Designing a nanobody against a TOMM propeptide domain protein

How can one binder suit both greasy and charged surfaces? This site, on a TOMM propeptide domain protein from Chromatiaceae, combines hydrophobic helix and loop residues with a loop carrying both charges. All structures and binding effects here are computed estimates, untested by experiment.

Target: MNDQSNQYQQLIAKCWADEAFKQRLLADPAGTLKAEGVAVPDGVKINALENTAQVLNLVIPARRTDLADEELSGTAGGTGYT

Starting nanobody: QVQLVETGGGLVQAGGSLRLSCAASGRGLSFGNMAWFRQAPGTEREFVALISRDGGTKYADSVKGRFVISRDNDKNMAYLQMNSLKSEDTAIYYCGAEVMIFGIPVFGGGGNAYWGQGTQVTVSS

Numbering is sequential along each chain, not by an antibody scheme. Replaced residues are the binder's, and their contacts are the target's.

Binder L29, in CDR1, rests on target A39 and P41. Does L to T at position 29 strengthen binding, weaken it or change nothing? It is predicted to weaken it. No reliable pose emerges; threonine may be too short and polar for this patch.

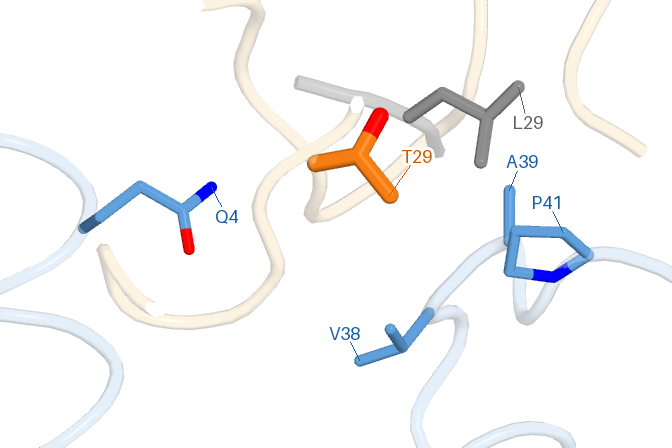
L to T at position 29 near target A39 and P41, with the old side chain gray, the new orange and the target blue. Each close-up shows one of several predicted models, with close polar atoms joined by dashes; the text goes by what most predictions agree on, which may be fewer bonds.

G108, in CDR3, has no lasting contact. Does binding go down with G to V at position 108? No, predicted binding stays about level. Valine only grazes D42 and V44 as the pose shifts, and is not kept.

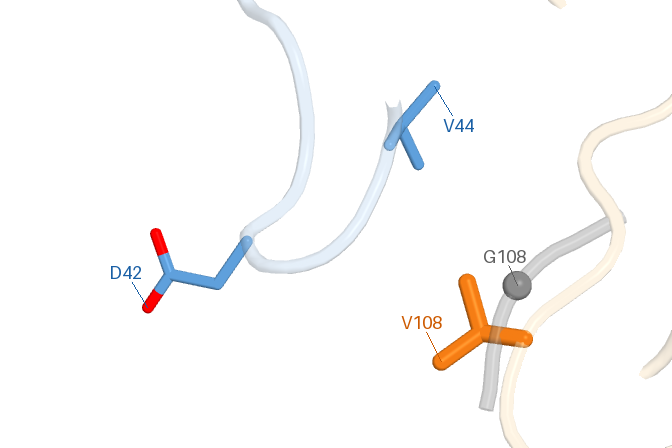
G to V at position 108, near target D42 and V44.

S30, in CDR1, lies against Q4. How does S to I at position 30 affect complex formation? It is predicted to favor it, giving a new running best. Isoleucine probably covers Q4 more fully, outweighing a lost backbone hydrogen bond between binder G28 and target A39.

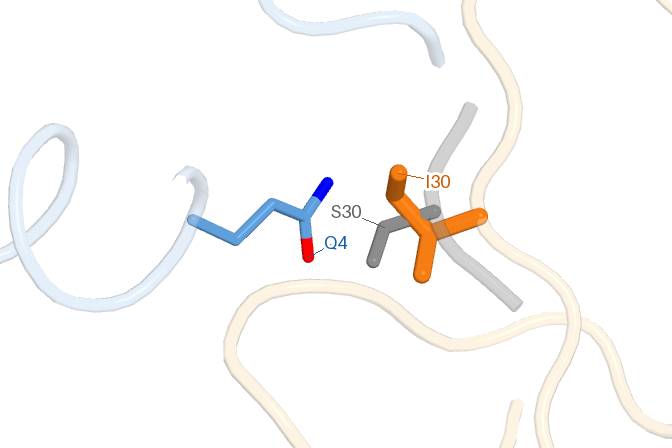
S to I at position 30, near target Q4.

Y114, in CDR3, brushes P41 and V44. Would Y to V at position 114 outcompete the running best? No, it is expected to lose. Valine makes no lasting contact and binder V99 leaves P41, so the ring may support neighboring packing.

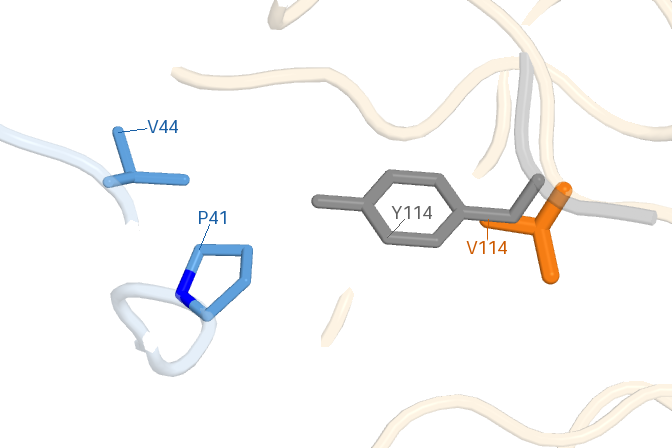
Y to V at position 114, near target P41 and V44.

E98, in CDR3, forms a salt bridge with R64 and touches L67. Is binding stronger or weaker with E to W at position 98? Weaker, by prediction, with no dependable pose. Tryptophan cannot pair charges with R64 and may crowd the loop.

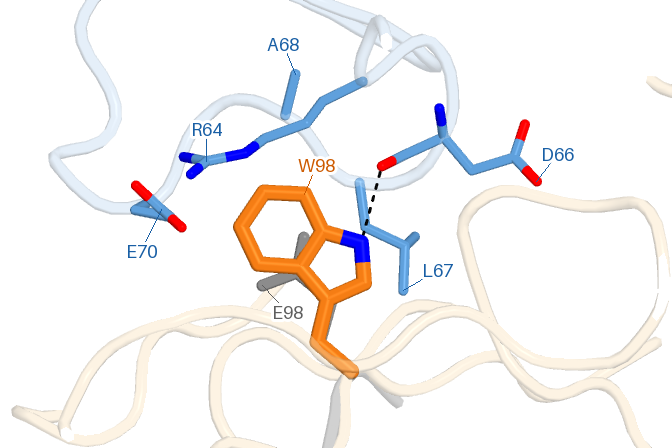
E to W at position 98, near target R64 and L67.

I104, in CDR3, has no stable contact. Does I to N at position 104 help, hurt or change nothing? Predicted binding is about unchanged, and isoleucine stays. Asparagine finds no partner either, and binder A113 loses its backbone hydrogen bond to D66 at no evident cost.

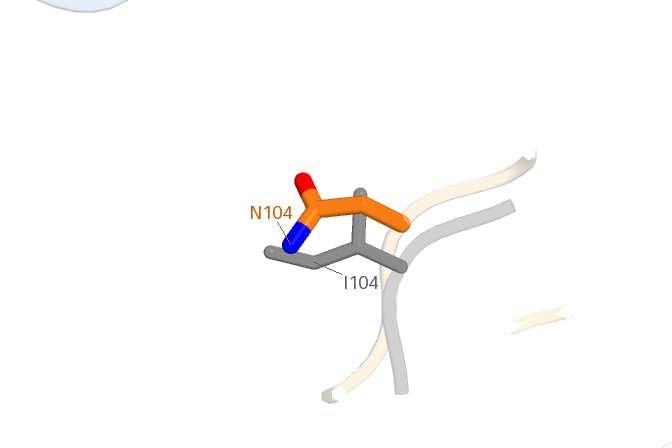
I to N at position 104, with no target residue close enough to draw.

F102, in CDR3, nestles among Y8, L11, L33 and V38, its backbone hydrogen-bonding to Q4. Does F to I at position 102 lower binding? Yes, predicted binding falls. The pose becomes uncertain, perhaps because isoleucine cannot fill this pocket as a flat ring does.

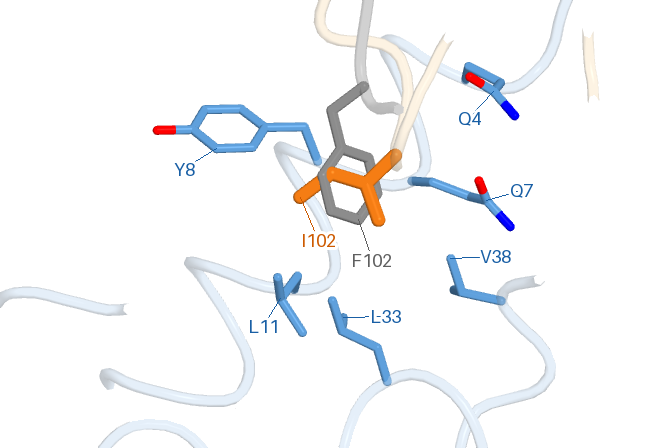
F to I at position 102, near target Y8, L11, L33 and V38.

L29 rests on A39 and P41, N33 in CDR1 hydrogen-bonds to the L67 backbone, and G111 in CDR3 grazes D66. What do L to F at position 29, N to R at position 33 and G to R at position 111 together do to complex formation? They are predicted to favor it, and all are carried forward. F29 adds V40, R33 bonds to the R64 and A68 backbones despite R64's like charge, and R111 only grazes D66. Binder A35 and F37 also meet L67. This design cannot apportion the credit.

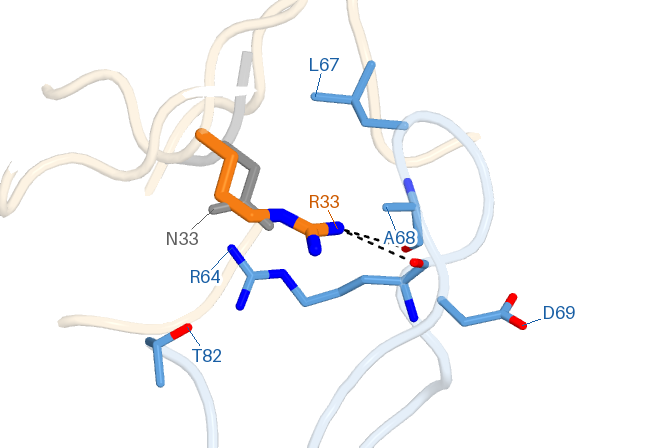
N to R at position 33, near target R64, L67 and A68.

R33 holds those backbones, P105 in CDR3 touches R64 and Y81, and Y114 brushes P41 and V44. Would R to W at position 33, P to V at position 105 and Y to H at position 114 beat the running best? No, the design is expected to lose badly. No reliable pose forms. Losing arginine's hydrogen bonds may contribute, but no replacement can be singled out.

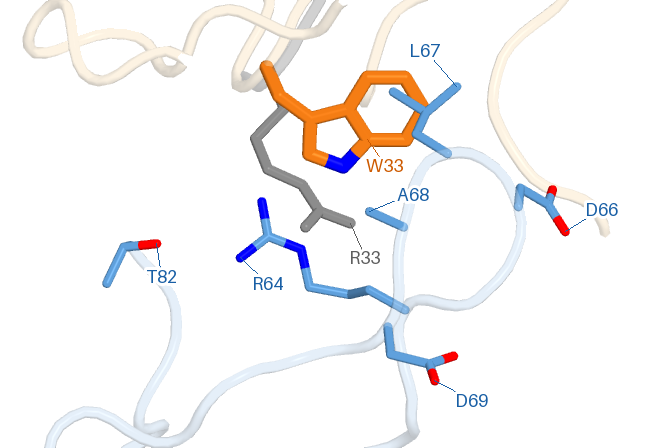
R to W at position 33, laid onto the earlier design's pose, near target R64 and A68.

F29 covers A39, V40 and P41. Is F to K at position 29 stronger or weaker? Predicted binding is weaker. Lysine misses V40, and binder V99 slips off P41; this nonpolar patch seems to prefer an uncharged, greasy side chain.

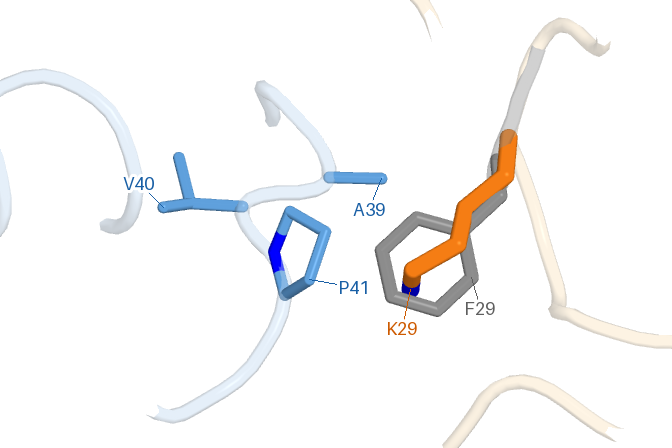
F to K at position 29, near target A39, V40 and P41.

A113, in CDR3, touches D66 and L67, with a backbone hydrogen bond to D66. Does A to P at position 113 raise binding, lower it or leave it alone? It is predicted to lower it sharply. Proline keeps the packing but has no amide hydrogen to donate. Binder R33 and N112 also lose hydrogen bonds, suggesting wider distortion that new contacts at P41 and G43 cannot offset.

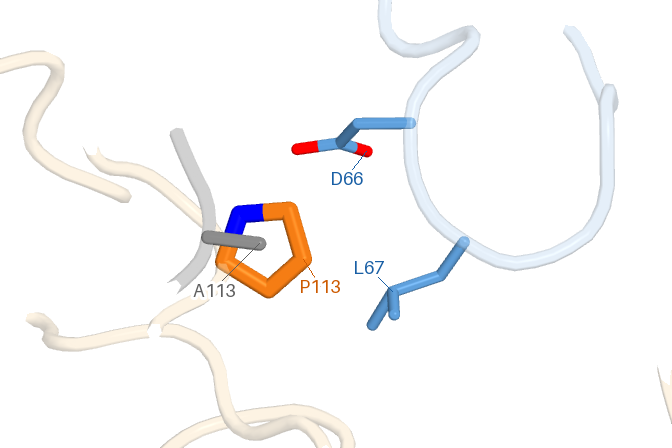
A to P at position 113, near target D66 and L67.

G108 now grazes G43. Does G to V at position 108 reduce binding in this background? No, predicted binding rises, and this becomes the running best. Valine settles on G43 and V44, binder F107 and N112 reach R64, and binder R111 forms a salt bridge with D66. This replacement was neutral earlier, so its value apparently depends on the changes made since.

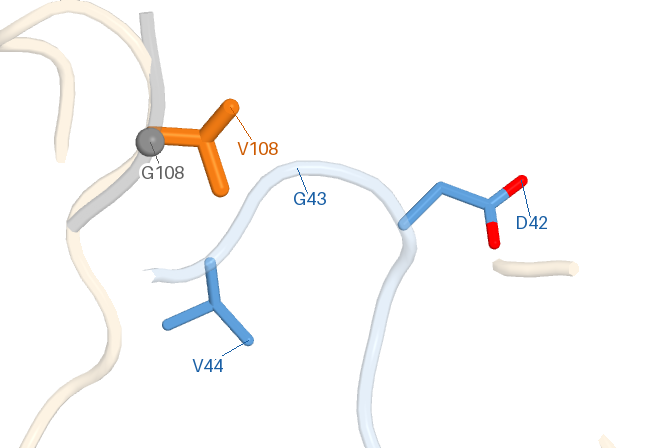
G to V at position 108, near target G43 and V44.

G28 in CDR1 skims A39, K58 in CDR2 has no lasting contact, and P105 touches R64 and Y81. How do G to A at position 28, K to P at position 58 and P to Y at position 105 affect complex formation? They are predicted to disfavor it strongly, leaving no trustworthy pose. Each alters backbone flexibility, so any could be responsible.

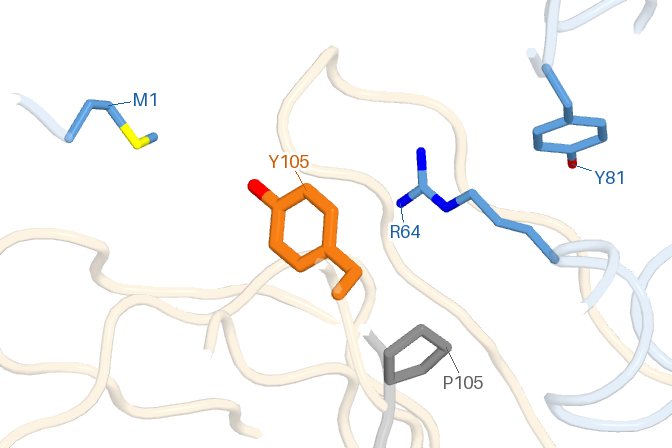
P to Y at position 105, near target R64 and Y81.

With P105 against R64 and Y81, would P to T at position 105 alone outcompete the running best? No, it is expected to lose. Threonine keeps R64 but drops Y81, and proline's rigidity may also help shape CDR3.

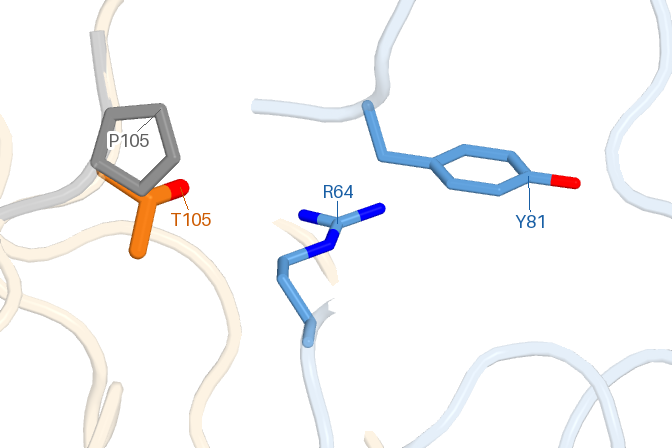
P to T at position 105, near target R64 and Y81.

L50 in CDR2 presses on L67, G96 in CDR3 grazes it, and R111 pairs with D66. Is binding stronger or weaker with L to P at position 50, G to K at position 96 and R to E at position 111? Far weaker, by prediction. The pose shifts: P50 meets Y81, K96 grazes D66 and E111 loses contact. Lost packing on L67 and repulsion from D66 are both plausible causes.

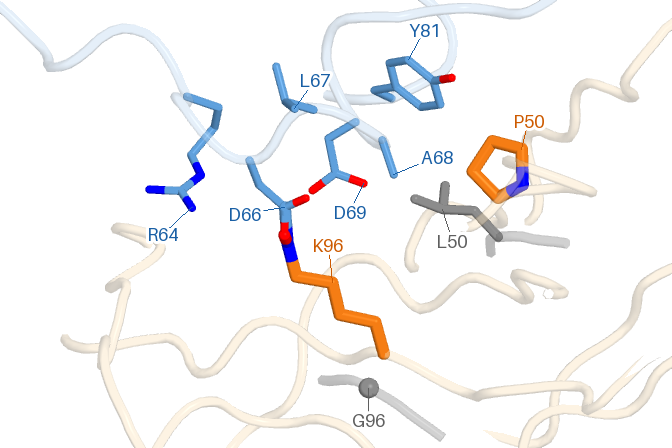
G to K at position 96 and L to P at position 50, near target D66, L67 and Y81.

R111 lies against D66 in a salt bridge. Is R to G at position 111 a gain, a loss or neither? A large predicted loss. Glycine merely skims D66. This lone reversal suggests that arginine matters here, probably through charge pairing.

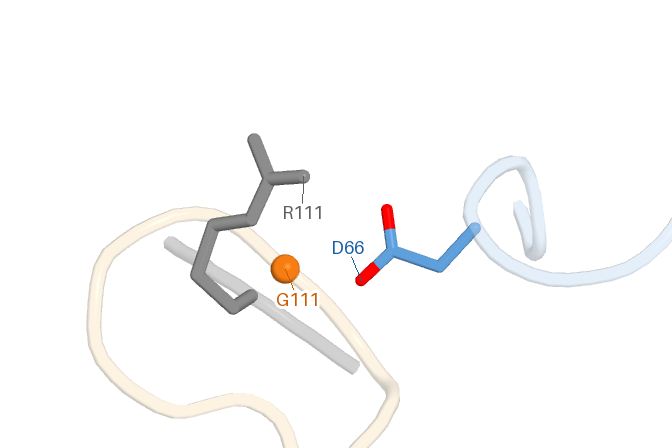
R to G at position 111, near target D66.

I101, in CDR3, rests on V40. Does binding drop with I to L at position 101? No, it is predicted to rise, and leucine is kept. It touches Q4, L33, V38, A39 and I46 only lightly, so the contacts do not clearly explain the gain.

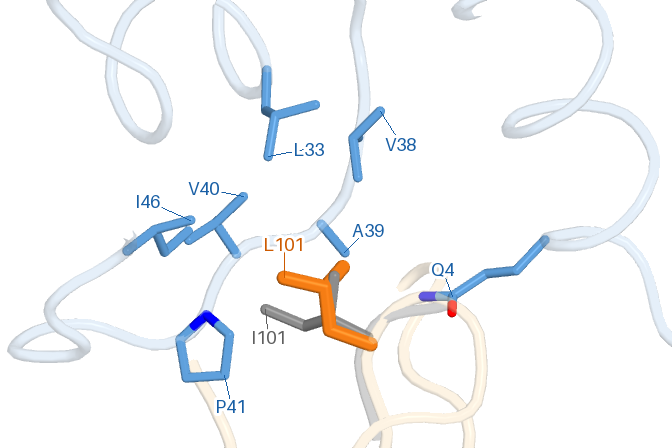
I to L at position 101, near target L33, V38, V40 and I46.

F102 sits among Q4, Q7, Y8, L11, L33 and V38. What does F to Y at position 102 do to complex formation? It is predicted to disfavor it heavily, with no credible pose. The pocket may have neither room nor a partner for the hydroxyl.

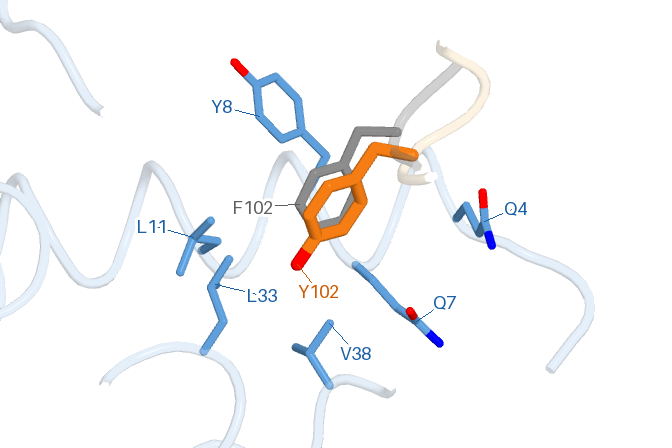
F to Y at position 102, near target Y8, L11, L33 and V38.

F29 covers A39, V40 and P41, G96 grazes L67, and I104 has no stable contact. Would F to Y at position 29, G to K at position 96 and I to A at position 104 beat the running best? No, a heavy loss is expected, and no dependable pose emerges. A hydroxyl on the nonpolar patch or a lysine crowding L67 could contribute, but neither is tested alone.

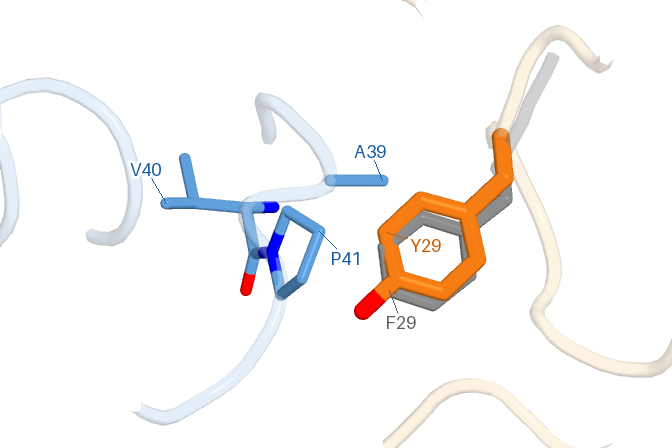
F to Y at position 29, near target A39, V40 and P41.

Which design is best overall? The one carrying F29, I30, R33, L101, V108 and R111, which has a confidently modeled interface and is predicted to bind far better than the start.

Final nanobody: QVQLVETGGGLVQAGGSLRLSCAASGRGFIFGRMAWFRQAPGTEREFVALISRDGGTKYADSVKGRFVISRDNDKNMAYLQMNSLKSEDTAIYYCGAEVMLFGIPVFVGGRNAYWGQGTQVTVSS

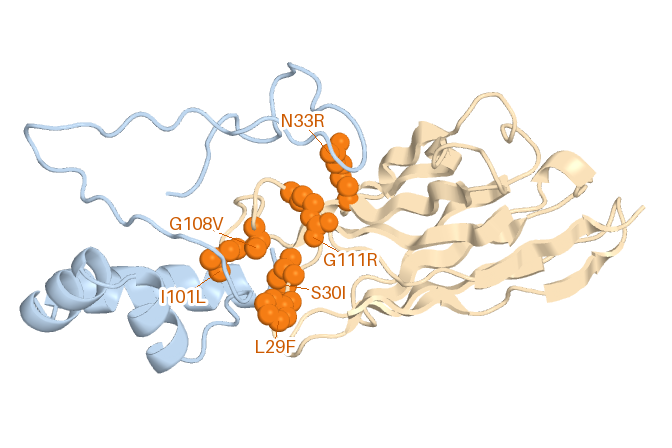
The final complex, target pale blue and binder pale orange, with side chains that differ from the start as orange spheres.

What does this target want from a binder? On its greasy side, the predictions favor phenylalanine at binder position 102, in the pocket of target Y8, L11, L33 and V38, with leucine beside it at 101. They favor a large nonpolar residue at 29 over target A39 to P41, isoleucine at 30 against target Q4 and, in the right background, valine at 108 on target G43 and V44.

Along the charged loop, they favor binder E98 paired with target R64, and arginine at 111 near target D66, although that salt bridge is not a steady feature of the final model. Binder R33, N112 and A113 supply hydrogen bonds, while binder A35, F37, L50 and W115 surround target L67.

The predictions argue against polar or charged residues at binder position 29, isoleucine or tyrosine at 102, proline at 113, and giving up E98, P105, R111 or Y114.